User: My target is the plastocyanin-like domain of Laccase-4 from Thanatephorus cucumeris: VDDASTVVMLEDWYHTPAPVLEKQMFSTNNTALLSPVPDSGLINGKGRYVGGPAVPRSVINVKRGKRYRLRVINASAIGSFTFSIEGHRLTVIEADGIPHQPLPVDSFQIYAGQRYSVIVEANQTAANYWIRAPMTVAGAGTNANLDPTNVFAVLHYE

The starting design is an 85-residue minibinder: SRYERIYDLFERVERAVKKVAETPEFQSLSVEEQLAGMREYLLNDIYPSQIRPVAEDENEAYKLMFAMFHFFQRYIKQADEERSR

In silico complex, binder last:
């Protein structure tokens, strides 16, 4: 299965509007290492920040016995993620639009602007499984709103 | 879907930028000149023609442009390292 339902967009989220961030990030100063720290990480537009509302997680539906090509994109300004799905092996078949020999992995790191295509076999007991994408943010800054491990969605067996 | 349109946008921009990056004119530039030219190309050409029309608002458009810039910054630096070998 390879359609619009199997696109997974990861992004960092900032409460500060992006045009204000643009001035900070495209500055000619050597302080680019002090890039803004995101407030949260999102999977398909849903995420949670520390002390915020318990927003529902995004859901990716699968039918047991089918194979899915997940198209994973990191559309973040800064953050990178480590992508995995509980109980499922991921087979990387394409990176940044370039096909390559299948490479089975348990997880992969994806940087801003990168894209990966992975094959997931829906071969587990029919249940819900976590899709995890903990964030890594380079630089020295901190943000009390950010729990970088709290980046989740649900793989749901129909 | 919105996410599929964003995915396709990255593919289109990546192809366009890589074609420019393959030209002898671009490859003759220093890394610093390549990065500066890439910044200008994204801000002045790709953003208004490709990114802004797909994005829901300017906030999303700027974030997408930043993601693309960081991708191409890594691309340029990796290509430079390979030429240095």
């Amino acid at each position: 299965v390879d359609d619009a339902s199997t696109v997974v967009m990861l992004e960092d989220w900032y409460h500060t509007p992006a045009p204000v961030l643009e001035k900070q990030m495209f500055s000619t100063n050597n302080t680019a290492l002090l890039s803004p720290v995101p407030d949260s990480g999102l999977i398909n537009g849903k995420g949670r920040y520390v002390g915020g509302p318990a927003v529902p997680r995004s859901v990716i539906n699968v039918k047991r016995g089918k194979r899915y090509r997940l198209r994973v994109i990191n559309a973040s300004a800064i953050g990178s993620f480590t992508f995995s799905i509980e109980g499922h092996r991921l087979t990387v078949i394409e990176a940044d639009g370039i096909p390559h020999q299948p490479l089975p992995v348990d997880s992969f790191q994806i940087y801003a602007g990168q894209r990966y295509s992975v094959i997931v076999e829906a071969n587990q007991t029919a249940a819900n499984y976590w899709i995890r994408a903990p964030m890594t943010v380079a630089g020295a800054g901190t943000n009390a709103n950010l729990d970088p491990t709290n980046v989740f969605a649900v793989l749901h067996y129909e | 879907s919105r996410y599929e349109r964003i995915y396709d946008l990255f593919e289109r921009v990546e192809r366009a930028v890589k074609k420019v990056a393959e030209t002898p004119e671009f490859q003759s530039l220093s890394v610093e000149e390549q990065l500066a030219g890439m910044r200008e190309y994204l801000l002045n050409d790709i953003y208004p023609s490709q990114i802004r029309p797909v994005a829901e608002d300017e906030n999303e458009a700027y974030k997408l442009m930043f993601a693309m810039f960081h991708f191409f910054q890594r691309y340029i630096k990796q290509a430079d390292e390979e030429r240095s070998r």

How does it sit on the target?

Model: Mainly through helices 1 and 4. On helix 1, binder Tyr3, Ile6, Tyr7 and Phe10 cover target strand residues including Val7, Met9 and Ile73. Helix 4 runs from the target helix bearing Ala18, Glu22 and Phe26 across to target Tyr111 and Gly113. These structures, like every verdict on whether binding rises, falls or holds, are computed rather than measured.

User: Each round makes swaps in the parent, meaning the best binder so far. True or false: tryptophan in place of Tyr3, leucine in place of Arg39 and leucine in place of Phe71 would cost some binding.

Model: True, binding is predicted to drop, so the parent stays. Binder Tyr3 hydrogen-bonds to the backbone of target Asn44 and Gly45, binder Arg39 rests on target Phe26, and binder Phe71 covers target Asp96, Gly113 and Gln114. The variant cannot be placed reliably, so its contacts offer no explanation.

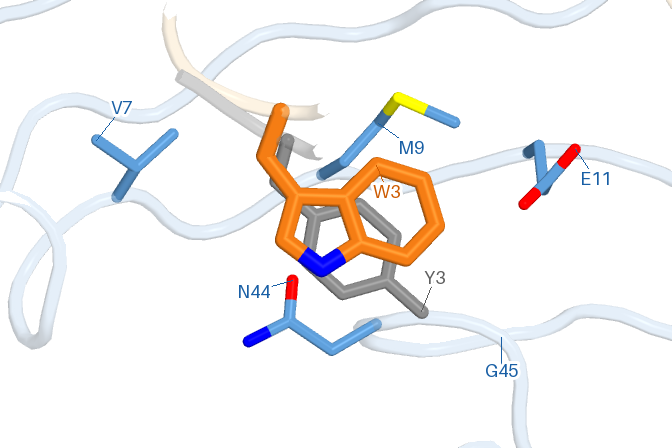
Tryptophan (orange) in place of binder Tyr3 (gray), with target residues including Val7, Met9 and Asn44 in blue. The close-ups each come from a single predicted structure, whose polar contacts are dashed; a bond that most other predictions lack is treated as absent in the text.

User: Do tyrosine in place of Ser1, tyrosine in place of Ile6 and aspartate in place of His70 compromise binding?

Model: Yes, predicted binding falls sharply. In the parent, Ser1 grazes target Ala4, Ile6 lies against target Met9, and His70 hydrogen-bonds to the backbone of target Ala77. No trustworthy pose emerges to show what the replacements do.

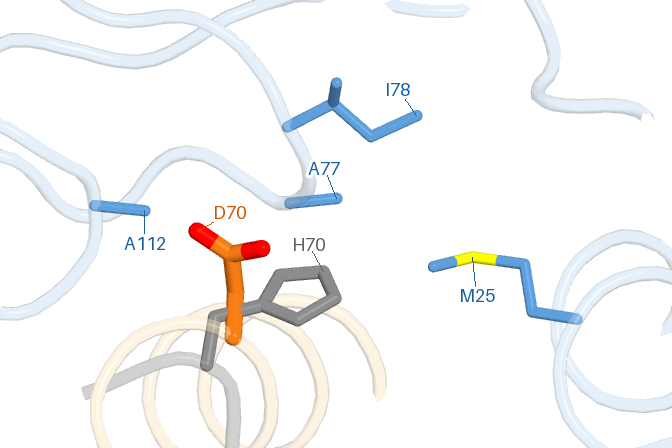
Aspartate in place of binder His70, with target Met25, Ala77 and Ile78.

User: Can you tell me whether tyrosine in place of Glu14, glutamine in place of Ala67 and phenylalanine in place of His70 damage the interface?

Model: Yes, binding is expected to suffer badly. The swaps remove the charge pairing binder Glu14 with target Arg115 and the hydrogen-bonding ring of binder His70, while adding bulk against target Ala75. Any of these might matter, but the variant's placement is uncertain.

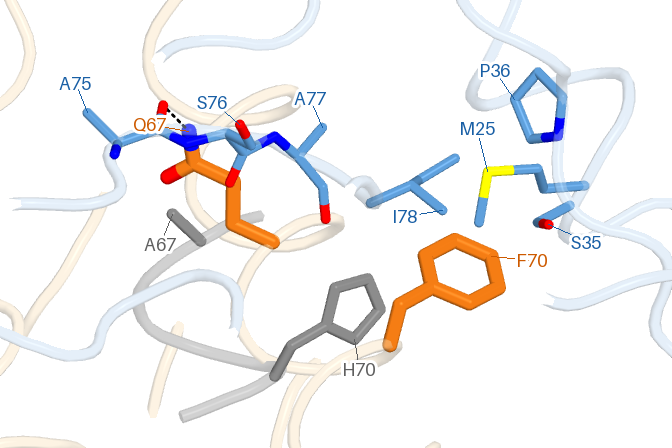
Glutamine and phenylalanine in place of binder Ala67 and His70, with target Met25, Ala75 and Ala77.

User: Tell me whether the variant with tryptophan in place of Tyr7 and phenylalanine in place of Leu64 gains or loses affinity.

Model: It gains a great deal of predicted affinity and becomes the parent. Binder Trp7 keeps the tyrosine's contacts with target Arg71, Ile73 and Arg115 and adds Val72. On helix 4, Phe64 settles against target Ala75, which leucine only brushes. Binder His70 also gains a hydrogen bond to the backbone of target Met25. Larger aromatic surfaces plausibly fill this region better, though neither swap is tested alone.

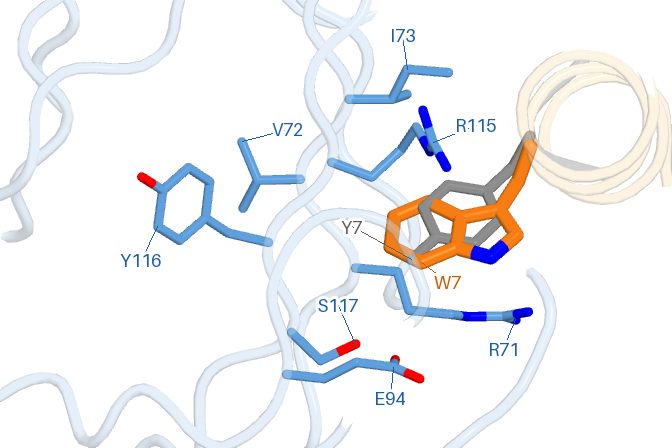
Tryptophan in place of binder Tyr7, with target Arg71, Val72, Ile73 and Arg115.

User: Is binding preserved with aspartate in place of Gln50, arginine in place of Tyr62 and isoleucine in place of Phe66?

Model: Preserved and improved, the predictions say, so all three swaps join the parent. Binder Arg62 gives up the tyrosine's contact with target Ala18, keeps Pro19 and Glu22, and adds a salt bridge to that glutamate. Binder Ile66 still meets target Glu22, Met25, Phe26 and Ala77, while position 50 makes no lasting contact before or after. The new charge pair may explain the gain, but it is not isolated.

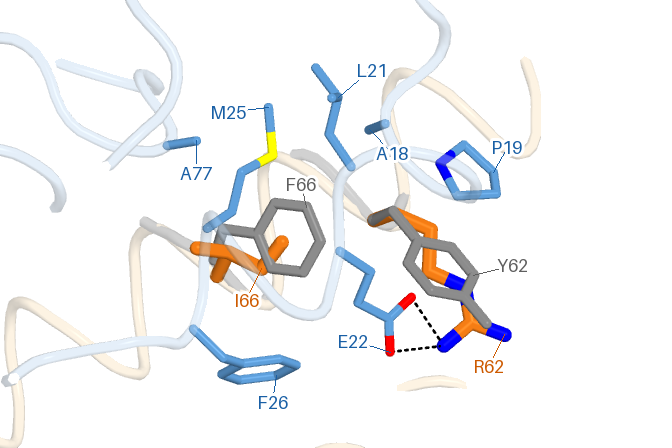
Arginine and isoleucine in place of binder Tyr62 and Phe66, with target Pro19, Glu22, Met25 and Phe26.

User: Rate glutamine in place of Glu11, leucine in place of Met65 and leucine in place of Phe69 as positive, negative or null for affinity.

Model: Strongly negative, as modelled. Binder Gln11 hydrogen-bonds to target Arg115, where the glutamate simply rests against it. However, binder Leu65 loses the methionine's contact with target Phe26, and binder Leu69 keeps target Phe26 but loses Thr28. Thinner packing there may outweigh the new bond.

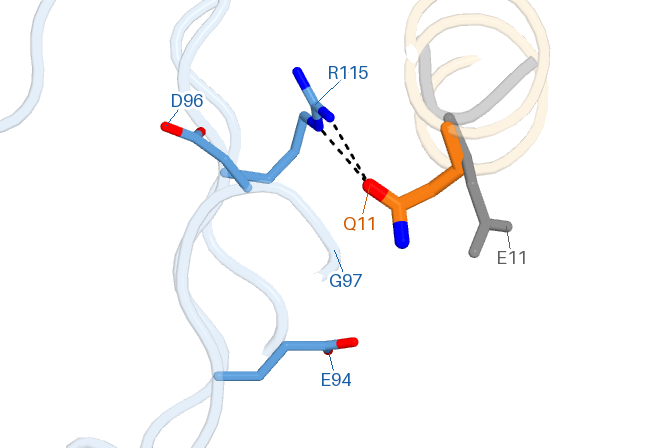
Glutamine in place of binder Glu11, with target Glu94, Asp96 and Arg115.

User: True or false: aspartate in place of Trp7, tyrosine in place of Glu11 and arginine in place of Lys18 would cost some binding.

Model: True, much predicted binding is lost. Binder Asp7 forms a salt bridge with target Arg115 but abandons Arg71, Val72 and Ile73. Binder Tyr11 only skims target Arg115, binder Arg18 loses a faint touch on target Asp96, and the whole binder shifts. A charge pair seems a poor substitute for the broad ring.

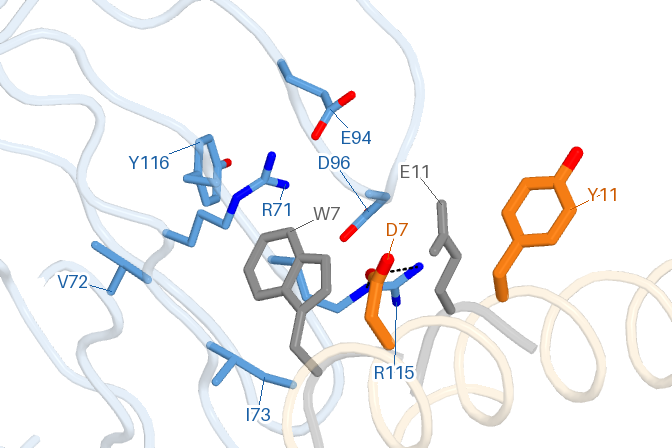
Aspartate and tyrosine in place of binder Trp7 and Glu11, with target Arg71, Ile73 and Arg115.

User: Do glutamate in place of Arg39, arginine in place of Lys63 and leucine in place of His70 compromise binding relative to the parent?

Model: Yes, severely, by prediction. Binder position 39 still meets target Phe26. Binder Arg63 keeps the salt bridge to target Glu11 and reaches Trp13, but drops the lysine's hydrogen bond to the backbone of target Asp12. Binder Leu70 touches target Met25, yet its side chain cannot hydrogen-bond. Losing two backbone bonds is a plausible cause.

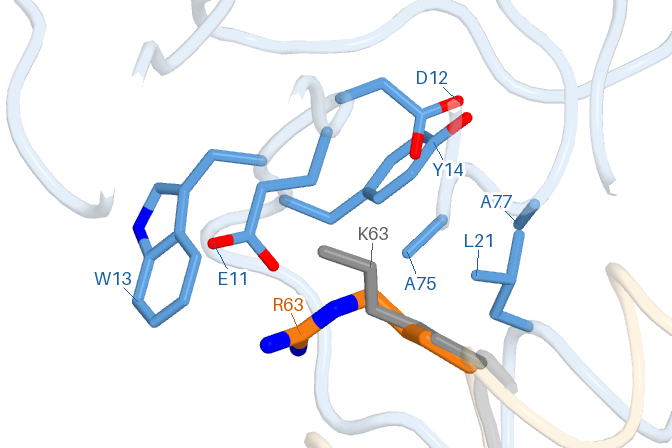
Arginine in place of binder Lys63, with target Glu11, Asp12 and Trp13.

User: Would leucine in place of both Met65 and Phe71 damage the interface?

Model: Yes, computed binding suffers greatly. Binder Leu65 retains target Phe26 this time, but binder Leu71 holds only target Gly113, losing Asp96 and Gln114. That suggests the phenyl ring's reach matters, although binder His70 also loses its backbone bond.

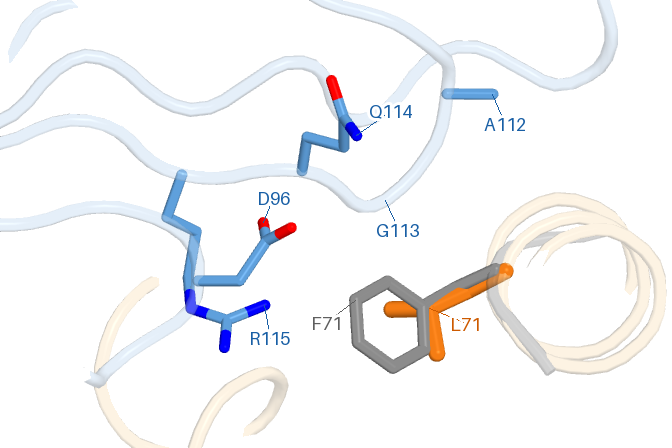
Leucine in place of binder Phe71, with target Asp96, Gly113 and Gln114.

User: With glutamate in place of Ile6 and glutamine in place of Glu58, does the binder gain or lose affinity?

Model: It loses much of its predicted affinity. The parent's Ile6 sits against target Met9, while its Glu58 hardly reaches target Pro19. A charge on the hydrophobic strand patch could be costly, but without a dependable pose that remains a guess.

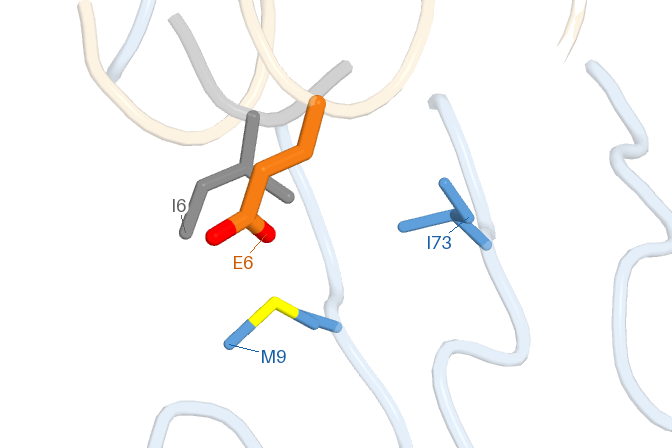
Glutamate in place of binder Ile6, with target Met9 and Ile73.

User: Is binding preserved with glutamine in place of Trp7 and histidine in place of Ile66?

Model: No, it is predicted to be greatly reduced. Binder His66 keeps the isoleucine's contacts and adds a hydrogen bond to target Glu22. Binder Gln7 makes only glancing contacts where tryptophan lies firmly, and binder Tyr3 slides from target Met9 and Asn44 toward Arg71 and Ile73. The missing tryptophan looks the likelier cause.

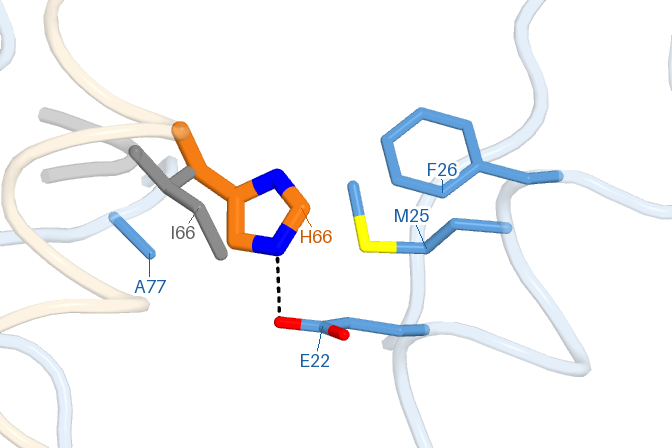
Histidine in place of binder Ile66, with target Glu22, Met25, Phe26 and Ala77.

User: Rate leucine in place of Tyr3, valine in place of Met68 and leucine in place of Phe69 as positive, negative or null.

Model: Very negative for expected affinity. Binder Leu3 keeps the tyrosine's packing but not its bond to the backbone of target Asn44. Binder Val68 loses a light touch on target Gly113, and binder Leu69 again misses target Thr28. Several small losses may add up.

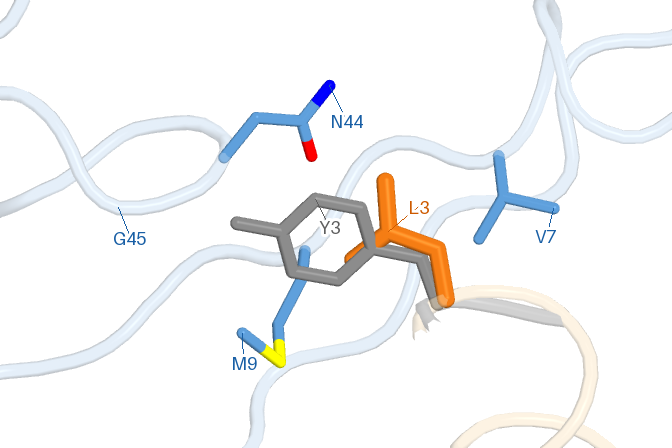
Leucine in place of binder Tyr3, with target Val7, Met9 and Asn44.

User: True or false: phenylalanine in place of Asn59, tryptophan in place of His70 and tyrosine in place of Gln73 would cost some binding.

Model: True, and the predicted loss is large. Binder Phe59 trades a backbone bond to target Ala18 for packing against Trp13, Tyr14, Ala18 and Leu21. Binder Trp70 loses the bond to target Met25, and binder Tyr73 leaves target Thr28. The added hydrophobic contact apparently cannot compensate.

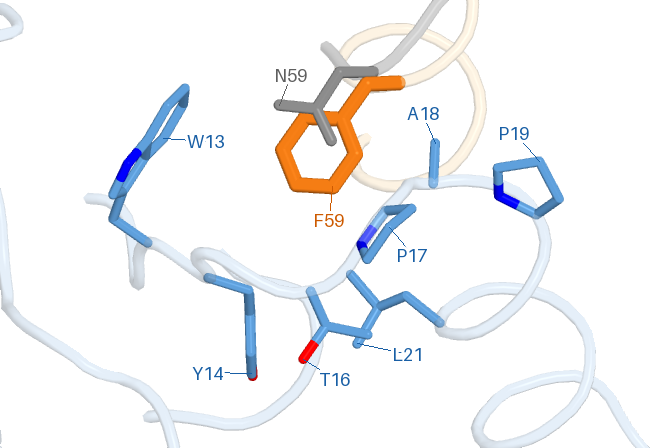
Phenylalanine in place of binder Asn59, with target Trp13, Tyr14, Ala18 and Leu21.

User: Do tryptophan in place of Lys63 and leucine in place of Arg74 compromise binding?

Model: Yes, modelled binding is far weaker. The parent's Lys63 pairs with target Glu11 and bonds to the backbone of Asp12, while its Arg74 lies on target Tyr111 and bonds to the backbone of Ala112. Hydrophobic replacements probably forfeit these polar links, though no reliable pose confirms it.

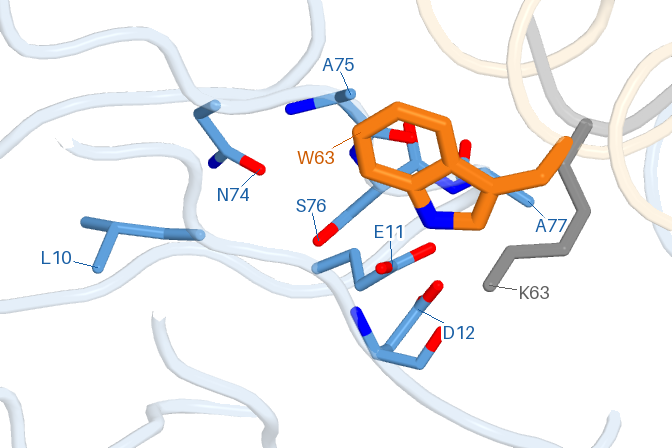
Tryptophan in place of binder Lys63, laid onto the parent's pose, with target Glu11, Asp12 and Ala75.

User: Can you tell me whether tyrosine in place of Phe69 and glutamine in place of Phe71 damage the interface?

Model: Yes, binding is predicted to suffer heavily. Binder Tyr69 keeps target Phe26 but loses Thr28. Binder Gln71 gains a backbone bond to target Gly113 yet, like leucine, loses Asp96 and Gln114. This again hints that position 71 needs breadth.

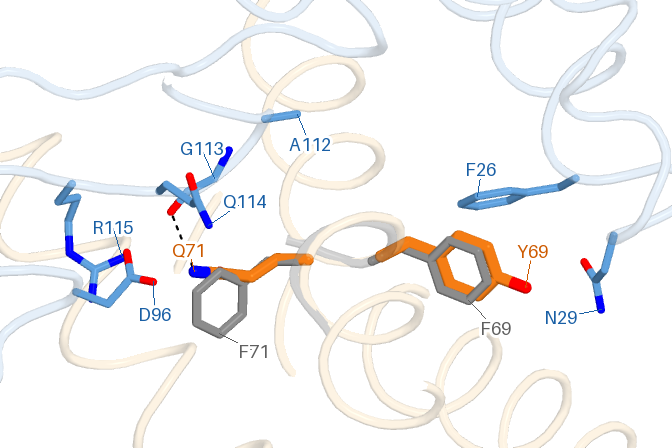
Tyrosine and glutamine in place of binder Phe69 and Phe71, with target Phe26, Gly113 and Gln114.

User: Tell me whether affinity rises or falls with leucine in place of Tyr3, isoleucine in place of Glu58 and threonine in place of Arg62.

Model: Computed affinity falls steeply. Binder Leu3 loses target Asn44 entirely, and binder Thr62 touches target Glu22 without the salt bridge. Binder position 58 stays marginal beside target Pro19. Both lost polar links may contribute.

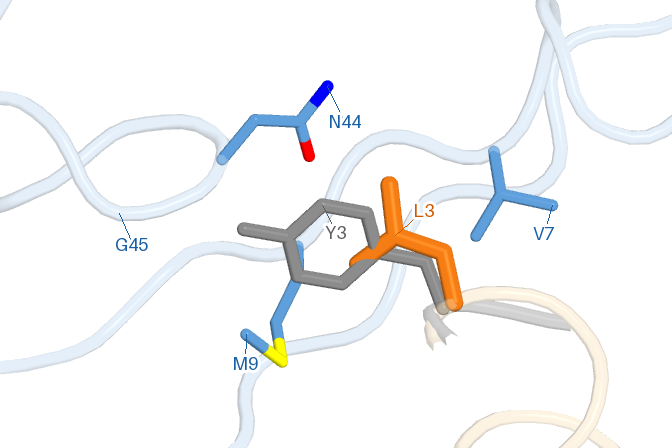
Leucine in place of binder Tyr3, with target Val7, Met9, Asn44 and Gly45.

User: Is binding preserved with leucine in place of Tyr3 and aspartate in place of Leu43?

Model: No, predicted binding is much reduced. Binder Leu3 again lacks the bond to target Asn44. On helix 3, Asp43 puts a negative charge near target Glu22, which leucine merely grazes, so repulsion may add to the cost.

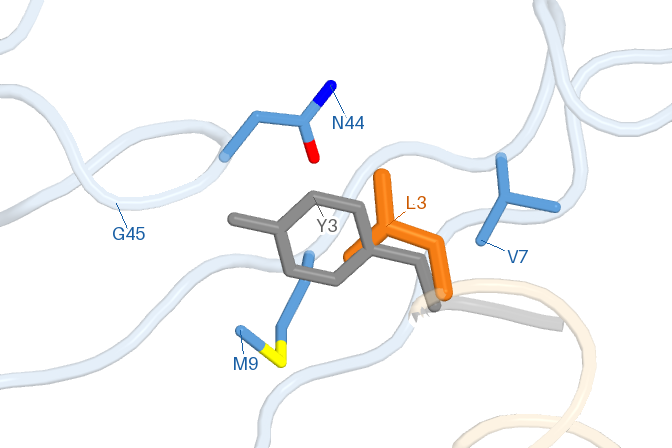
Leucine in place of binder Tyr3, shown with target Val7, Met9 and Asn44.

User: Rate lysine in place of Arg62, isoleucine in place of Phe64 and serine in place of Arg74 as positive, negative or null.

Model: Strongly negative for predicted affinity. Binder Lys62 preserves the salt bridge to target Glu22, but binder Ile64 loses target Ala75, and binder Ser74 loses target Tyr111 and Ala112. Those two smaller side chains are the likelier culprits.

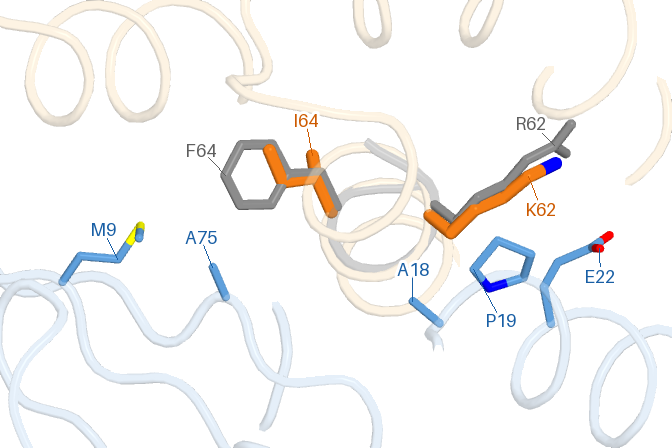
Lysine and isoleucine in place of binder Arg62 and Phe64, with target Pro19, Glu22 and Ala75.

User: Which design is best overall?

Model: The parent from the fifth round, carrying Trp7, Asp50, Arg62, Phe64 and Ile66. Its interface is confidently modelled, and it is predicted to bind far better than the start: SRYERIWDLFERVERAVKKVAETPEFQSLSVEEQLAGMREYLLNDIYPSDIRPVAEDENEARKFMIAMFHFFQRYIKQADEERSR

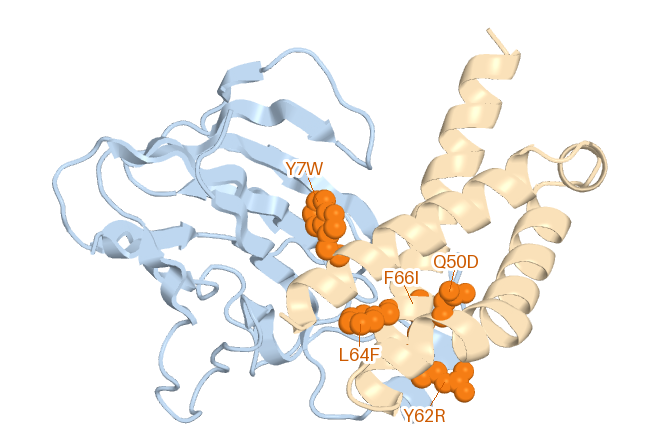
The final complex, with the target pale blue, the binder pale orange and side chains that differ from the start as orange spheres.

User: What does this target want from a binder?

Model: The swaps come in groups, so each position's role is an inference. The predictions favor broad aromatic side chains: binder Trp7 over target Arg71 to Ile73, binder Phe64 on target Ala75, and binder Phe71 across target Asp96, Gly113 and Gln114. Binder Ile6 and Phe10 extend the hydrophobic cover, while binder Met65, Ile66 and Phe69 gather around target Phe26.

They also favor positive charges facing target Glu22 and Glu11, supplied by binder Arg62 and Lys63, and hydrogen bonds to the target's backbone from binder Tyr3, Asn59, Lys63, His70 and Arg74. They argue against trading those bonding side chains for hydrophobic ones, shrinking the rings at binder positions 7, 64, 69 and 71, or placing negative charge beside target Met9 or Glu22.